The target is a DNA-binding transcriptional regulator of the MarR family from Actinomycetes. Its site is a largely helical surface with exposed aromatic and aliphatic side chains, bordered by a charged loop and the proline-containing C-terminal tail.

Target sequence: MTTRWLDQDERAVWMRLQVIGEWLPNAVEAQLRRDAGLTRYEYYVLVILSESPDRSRLMSDLAAATNGSLSRLSHAAAKLEANGFITRDFAPGQRRSTMATLTEEGWRKLVDAAPGHVENVRQLLFDRLTPEQTKALLDALDPLFGPGWQVRVGLPPNC

The binder is a nanobody (VHH), starting from: QVQLQESGGGLVQAGGSLRLSCAASGSVSSISYMGWYRQAPGKLRELVAAINRHGYAIYADSVKGRFTISRDNAKNTVYLQMNSLKAEDTAVYYCNAISFYFLFLQQYWGQGTQVTVSS

Co-folded model of the target and the binder:
């Protein structure tokens, strides 16, 4: 089988995607740390809890849902609990399981951070594009995802 | 694009009751939270109540025990039952919806409905 090397346009796109894949998450975290005092992972923990039934999850389930280790989650949870954004308690029933629950103050923190986060996303990306370029980018990205990808990552269909 | 339509505002005597409704249309499957904020003249807009798609509700301290939020997911409608109304509840009440897109939080707002509580 002969290697199908990338052509010039394919390499240019590949390089830009690799750079954006590192630069964009770092820029998002920088804004969250500056304006909300949260890491990106801590913010995501709050989001997942806010969407959970009773705004609670077992710590093991929360680690899985946030794609983090239990150790990483435990460190984030300690900070979030110290700030009053979550509580941790033994789960109802048996099994020495720990539940994390979003507090009202944690929910307010999440909602209050949204306008600054939105403005950052606009400045990083969409203010630099025309509406036509945004549409073209969406059209180019869509084939890269398999059917039903939105559901697999917890997003609504047709997102 | 989510559109929110409030109804049920009006004038009511102190101690009375009023029920607000807010129907959502458009991209409604994306909505995680629905709820109500209020703004009295010269004051900042404040949360009244919010409810997630699973039925878990959050209330401002000032309304706990008097107001109840509920959600009919089949109709994409949220209701605010306001009992034991006081003069300080007088405000414009705004329906609010929150959608999450990964780490991104989007808010939608209704046009507002006036609630006036007379002595």
């Amino acid at each position: 089988m002969t290697t199908r090397w990338l052509d010039q346009d394919e390499r240019a796109v590949w390089m830009r995607l690799q750079v954006i894949g590192e630069w964009l998450p770092n820029a998002v975290e920088a804004q969250l740390r500056r304006d909300a005092g949260l890491t990106r992972y801590e913010y995501y923990v709050l989001v997942i809890l806010s969407e959970s039934p009773d705004r609670s999850r077992l710590m093991s389930d929360l680690a899985a849902a946030t794609n983090g280790s239990l150790s990483r989650l435990s460190h984030a949870a300690a900070k979030l609990e110290a700030n009053g954004f979550i509580t941790r308690d033994f789960a109802p029933g048996q099994r020495r399981s720990t539940m994390a629950t979003l507090t009202e103050e944690g929910w307010r923190k999440l909602v209050d951070a949204a306008p600054g986060h939105v403005e950052n996303v606009r400045q990083l990306l969409f203010d630099r594009l025309t509406p036509e370029q945004t549409k073209a980018l969406l059209d180019a990205l869509d084939p890269l995802f398999g059917p039903g990808w939105q559901v697999r990552v917890g997003l609504p269909p047709n997102c | 694009q989510v559109q929110l339509q409030e109804s049920g505002g009006g004038l009511v005597q102190a101690g009375g009751s009023l029920r607000l409704s807010c129907a959502a249309s458009g991209s409604v499957s994306s909505i995680s939270y629905m709820g109500w904020y209020r703004q009295a003249p010269g004051k900042l807009r404040e949360l009244v109540a919010a409810i997630n798609r699973h039925g878990y509700a959050i209330y401002a301290d000032s309304v706990k025990g008097r107001f109840t939020i509920s959600r009919d997911n089949a109709k994409n409608t949220v209701y605010l039952q306001m009992n034991s109304l006081k003069a300080e509840d007088t405000a414009v009440y705004y329906c609010n919806a929150i959608s999450f897109y990964f780490l991104f939080l989007q808010q939608y707002w209704g046009q507002g409905t006036q609630v006036t509580v007379s002595s």

Residues are numbered sequentially along each chain, not by an antibody scheme. All structures and binding outcomes here are computational predictions, not measurements.

## Trial 1: Y101E

Y101E in CDR3 is predicted to be deleterious relative to the starting design. The tyrosine rests against C159 in the target's tail, whereas the glutamate variant cannot be placed with confidence. Loss of aromatic packing is a plausible but unconfirmed cause.

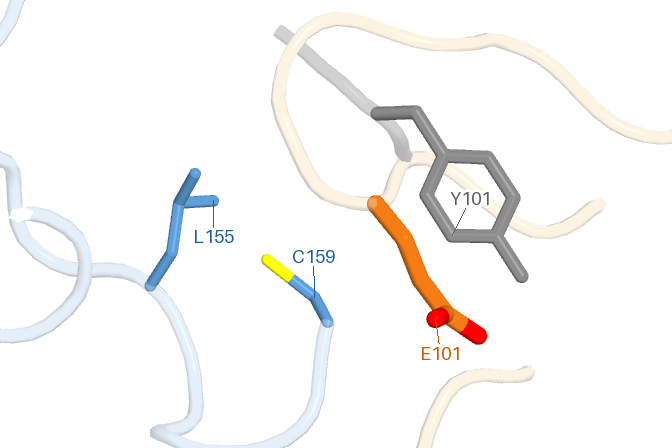
Y101E near target L155 and C159, with the old side chain in gray, the new one in orange and target residues in blue. Dashes in these pictures mark polar contacts in a single prediction; the text follows the consensus of the predictions, so the two can differ.

## Trial 2: F102G

F102G in CDR3 is predicted to be beneficial and gives the new running best. The phenylalanine lies against target Y44, while glycine only grazes target Y44, V47 and L155. Binder F104 gains contact with target H117, suggesting that removing the ring lets the loop settle differently.

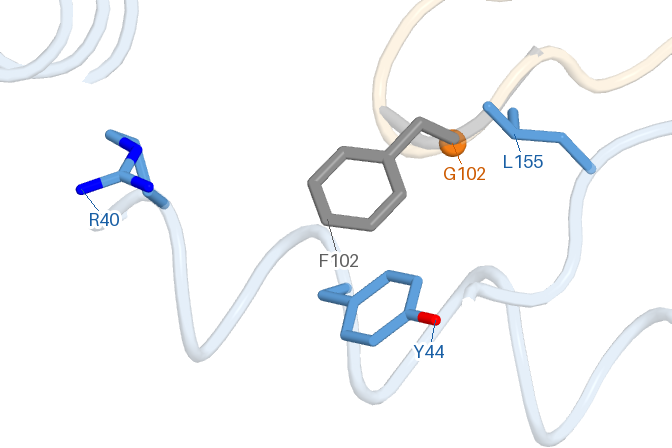
F102G with target R40, Y44 and L155.

## Trial 3: Y33N

The CDR1 edit Y33N is predicted to be deleterious and is dropped. Asparagine still touches target W107 and hydrogen-bonds to target R55, but loses the tyrosine's packing and backbone hydrogen bond at target S50. Binder L47 and L105 also lose contact with target W107 and V111, respectively. The shorter side chain probably cannot span this patch.

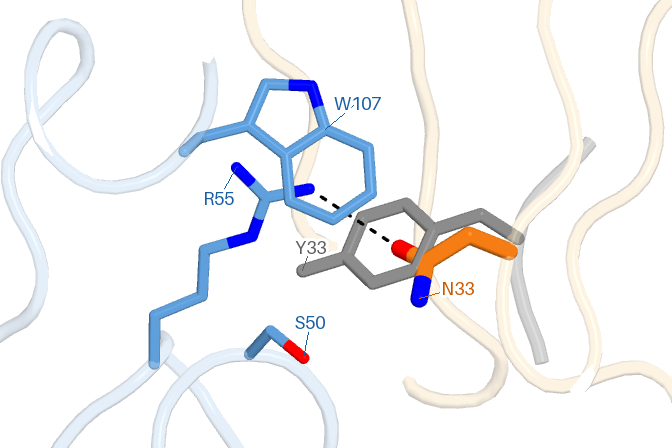
Y33N with target S50, R55 and W107.

## Trial 4: I58E

In CDR2, I58E is predicted to be deleterious. Isoleucine contacts target R55, E104 and W107. Glutamate forms a salt bridge with R55 but sits near the like-charged E104 and leaves W107, as does binder I98. Repulsion and lost nonpolar contact likely outweigh the ion pair.

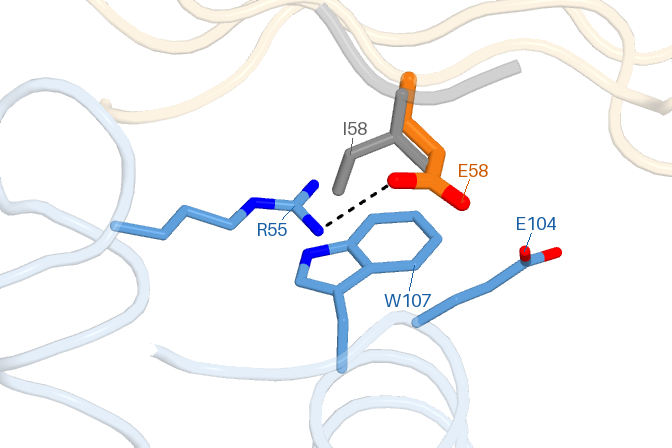
I58E beside target R55, E104 and W107.

## Trial 5: I98V

I98V in CDR3 has a deleterious predicted effect. Valine, one carbon smaller, loses isoleucine's steady contact with target W107. The binder shifts, and its Y33 releases target S50, so the longer side chain may help fix the overall orientation.

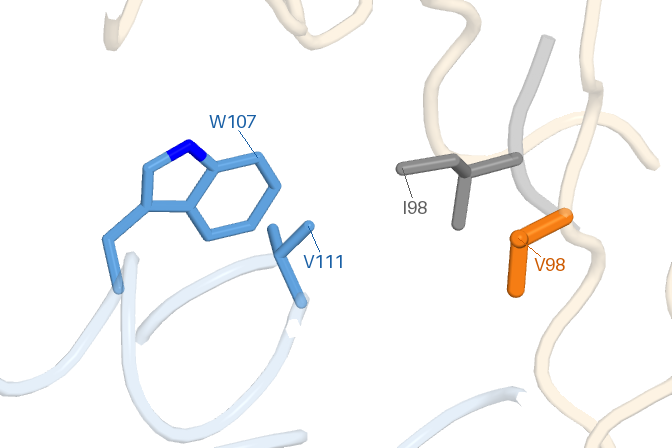
I98V near target W107 and V111.

## Trial 6: I98Y

I98Y is predicted to be strongly deleterious, and isoleucine stays. The variant has no reliable bound arrangement, so contacts cannot explain the result. Taken with valine, it suggests that the space beside target W107 has a narrow size tolerance.

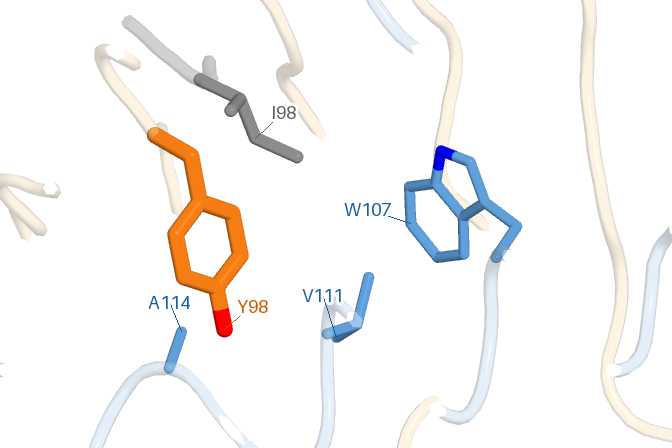
I98Y near target W107, V111 and A114.

## Trial 7: S32H

For S32H in CDR1, the predicted effect is deleterious. Serine hydrogen-bonds to target E51, whereas histidine bonds to the target S50 backbone and leans on both residues. Binder I98 and L105 lose contact with target W107 and V111, respectively, perhaps because the larger ring displaces the binder.

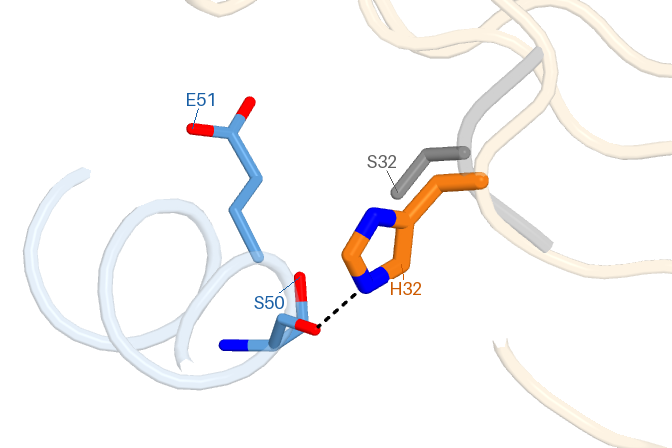
S32H with target S50 and E51.

## Trial 8: Y56R

The CDR2 edit Y56R is predicted to be deleterious. Arginine preserves the tyrosine's packing against target P53 and D54 and adds a salt bridge to D54, while binder S30 loses target P156. The contacts offer no clear explanation, although salt bridges often barely repay the cost of shedding water.

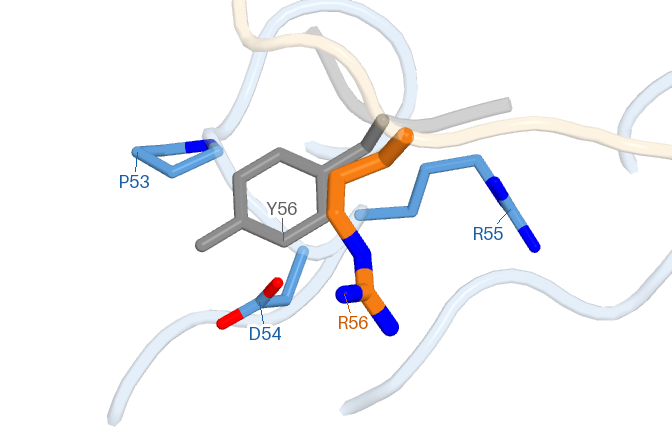
Y56R beside target P53, D54 and R55.

## Trial 9: L105Y

L105Y in CDR3 is predicted to be strongly deleterious. Leucine nestles among target L110, V111 and A114, but tyrosine lies farther along, against A114, P115 and V118. Binder S30, Y56 and I58 also lose contacts. The ring appears too large for the leucine's niche, disturbing distant parts of the interface.

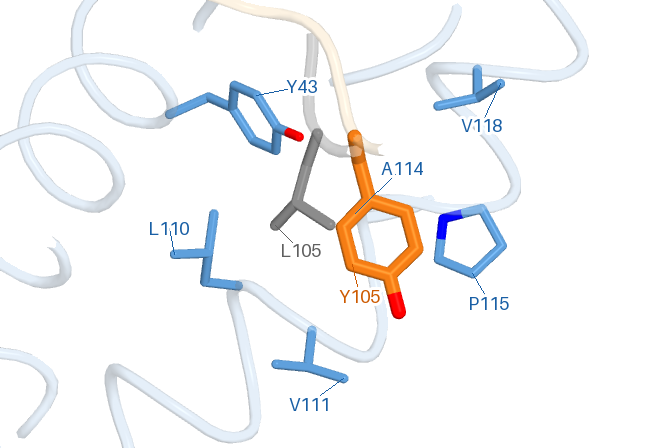
L105Y with target Y43, L110, V111, A114, P115 and V118.

## Trial 10: Y56S

Y56S is predicted to be beneficial and joins F102G in the running best. Serine gives up the tyrosine's contact with target P53, keeps D54 and hydrogen-bonds to R55. New hydrogen bonds also link binder N52 to the target S50 backbone and the binder A57 backbone to target R55. Unlike tyrosine or arginine, a small residue may let CDR2 approach this loop closely.

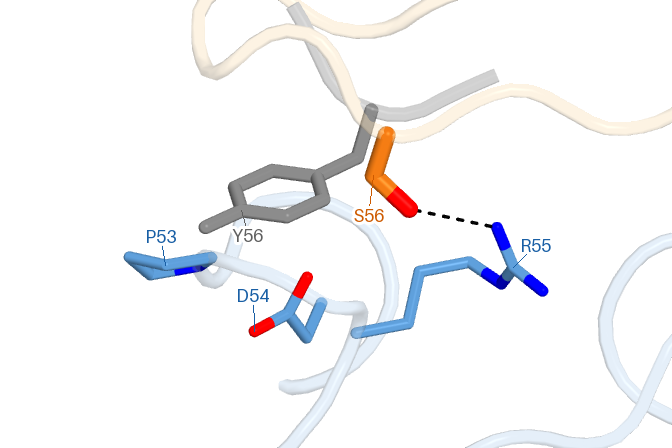
Y56S beside target P53, D54 and R55.

## Trial 11: A57Q

A57Q in CDR2 is predicted to be neutral and is not kept. Both residues hydrogen-bond to target R55 through the binder's backbone, which probably explains why the side chain matters little.

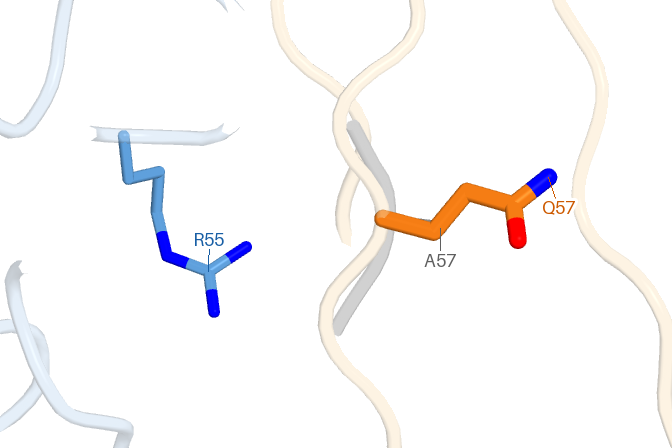
A57Q with target R55.

## Trial 12: F104N

In CDR3, F104N is predicted to be deleterious. Asparagine retains the phenylalanine's contact with target H117 and adds a hydrogen bond to it. That bond apparently does not compensate for the lost nonpolar surface.

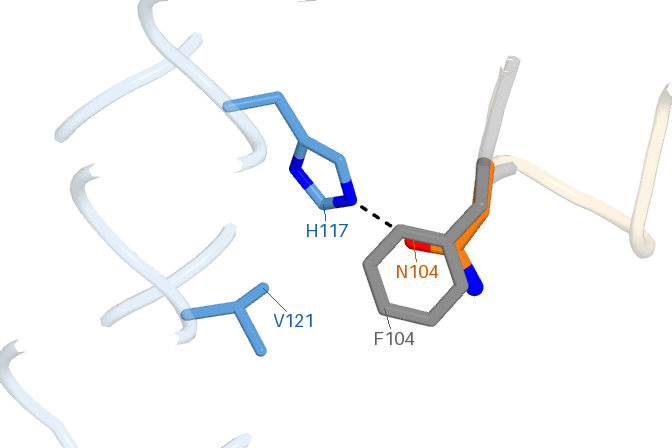
F104N near target H117 and V121.

## Trial 13: L103F

The predicted effect of L103F in CDR3 is neutral, leaving the running best unchanged. Leucine touches target R40, Y43 and Y44. Phenylalanine loses Y43, and binder S32 loses its hydrogen bond to target E51. This surface seems to accept either hydrophobic shape.

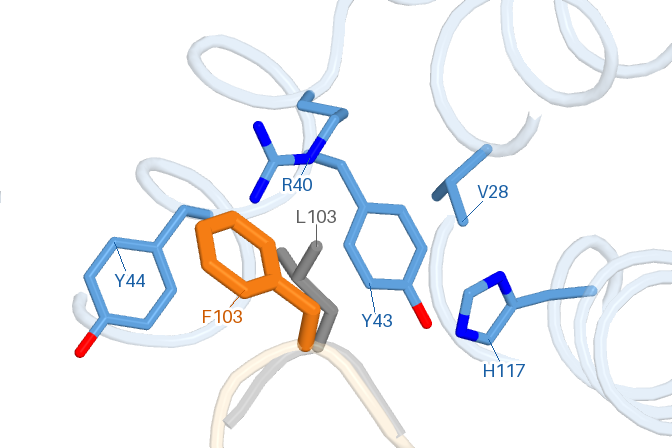
L103F among target V28, R40, Y43, Y44 and H117.

## Trial 14: F104L

F104L is predicted to be beneficial and is carried forward. The contact moves from target H117 to V118, pairing aliphatic side chains. Together with the asparagine result, this suggests a preference for a compact nonpolar residue.

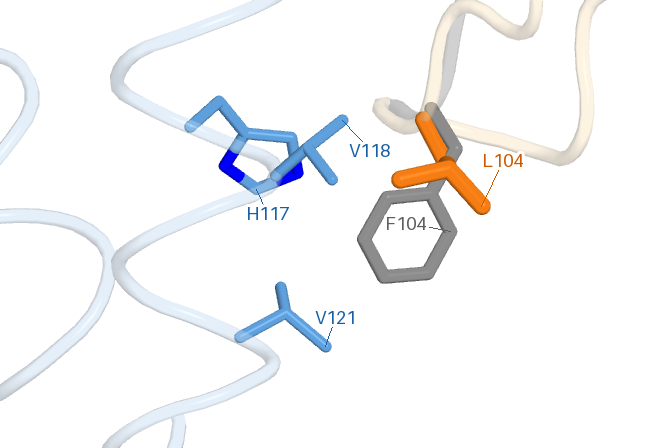
F104L near target H117, V118 and V121.

## Trial 15: I58Q

I58Q is predicted to be neutral, so isoleucine remains. Glutamine preserves packing against target R55, E104 and W107 and hydrogen-bonds to R55 and the E104 backbone. Binder S56 meanwhile trades its bond to target R55 for one to the D54 backbone. Being uncharged and retaining W107 may explain why glutamine is tolerated where glutamate is not.

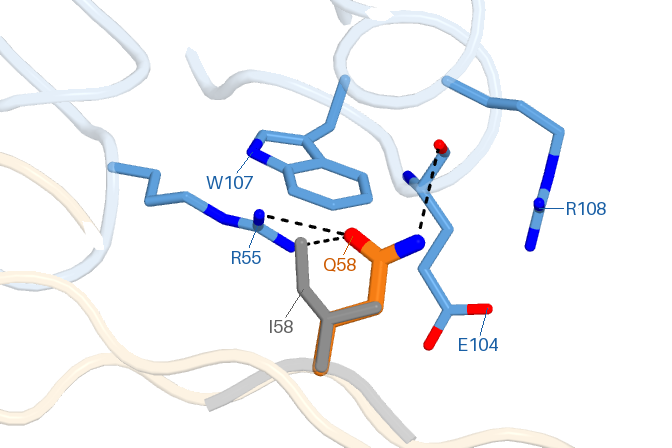
I58Q with target R55, E104, W107 and R108.

## Trial 16: Y33W

Y33W is predicted to be beneficial and enters the running best. Tryptophan keeps the tyrosine's hydrogen bond to the target S50 backbone and its packing against S50 and W107, and also reaches target R55. The broad indole seems to bridge the patch that asparagine cannot.

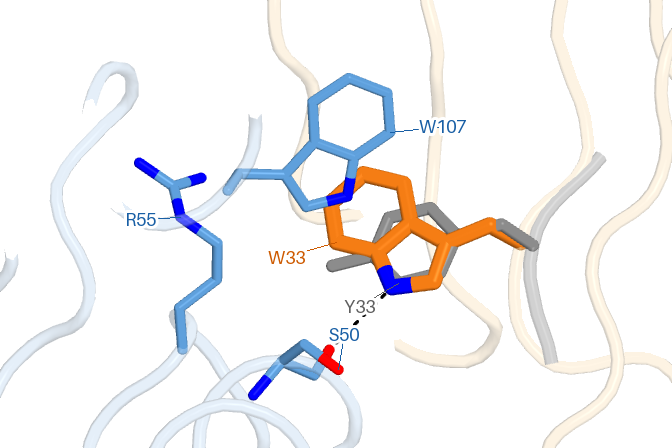
Y33W with target S50, R55 and W107.

## Trial 17: Y101E

Y101E, now made on the current running best, is again predicted to be deleterious and is dropped. Tyrosine lies against target P156 and C159, while glutamate makes no lasting contact and binder S30 also loses target P156. This supports a role for the ring in holding the target's tail.

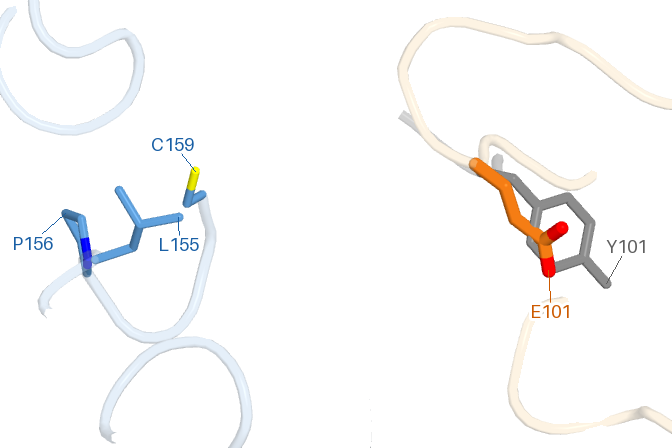
Y101E near target L155, P156 and C159.

## Final design and interface preferences

The overall best design carries Y33W, Y56S, F102G and F104L: QVQLQESGGGLVQAGGSLRLSCAASGSVSSISWMGWYRQAPGKLRELVAAINRHGSAIYADSVKGRFTISRDNAKNTVYLQMNSLKAEDTAVYYCNAISFYGLLLQQYWGQGTQVTVSS

Its predicted binding is far better than that of the starting design, and its interface is modelled with confidence.

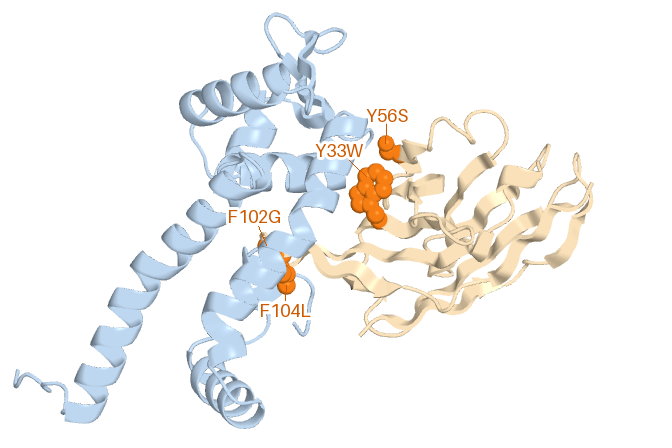
The final complex, with the target in pale blue, the binder in pale orange and side chains that differ from the start as orange spheres.

The predictions favor a binder that surrounds target W107, here with W33, L47, A50 and I58. Binder position 33 suits a large aromatic hydrogen-bond donor, and 58 accepts isoleucine or glutamine. Facing the target's S50 to R55 stretch, serine is preferred at binder positions 32 and 56, while binder N52 and H54 hydrogen-bond to the target backbone.

In CDR3, F100 and L105 cover the hydrophobic patch around target L110. The favored neighbors are tyrosine at 101, glycine at 102, and leucine or phenylalanine at 103. Isoleucine at 98 and leucine at 104 are also preferred, although neither shows steady target contact in the final model.

The predictions most strongly disfavor tyrosine at binder positions 98 and 105. They also argue against shortening 33 or 98, and against glutamate at 58 or 101, arginine at 56 and asparagine at 104. On this surface, they favor close fit and preserved nonpolar packing over an added salt bridge or hydrogen bond alone.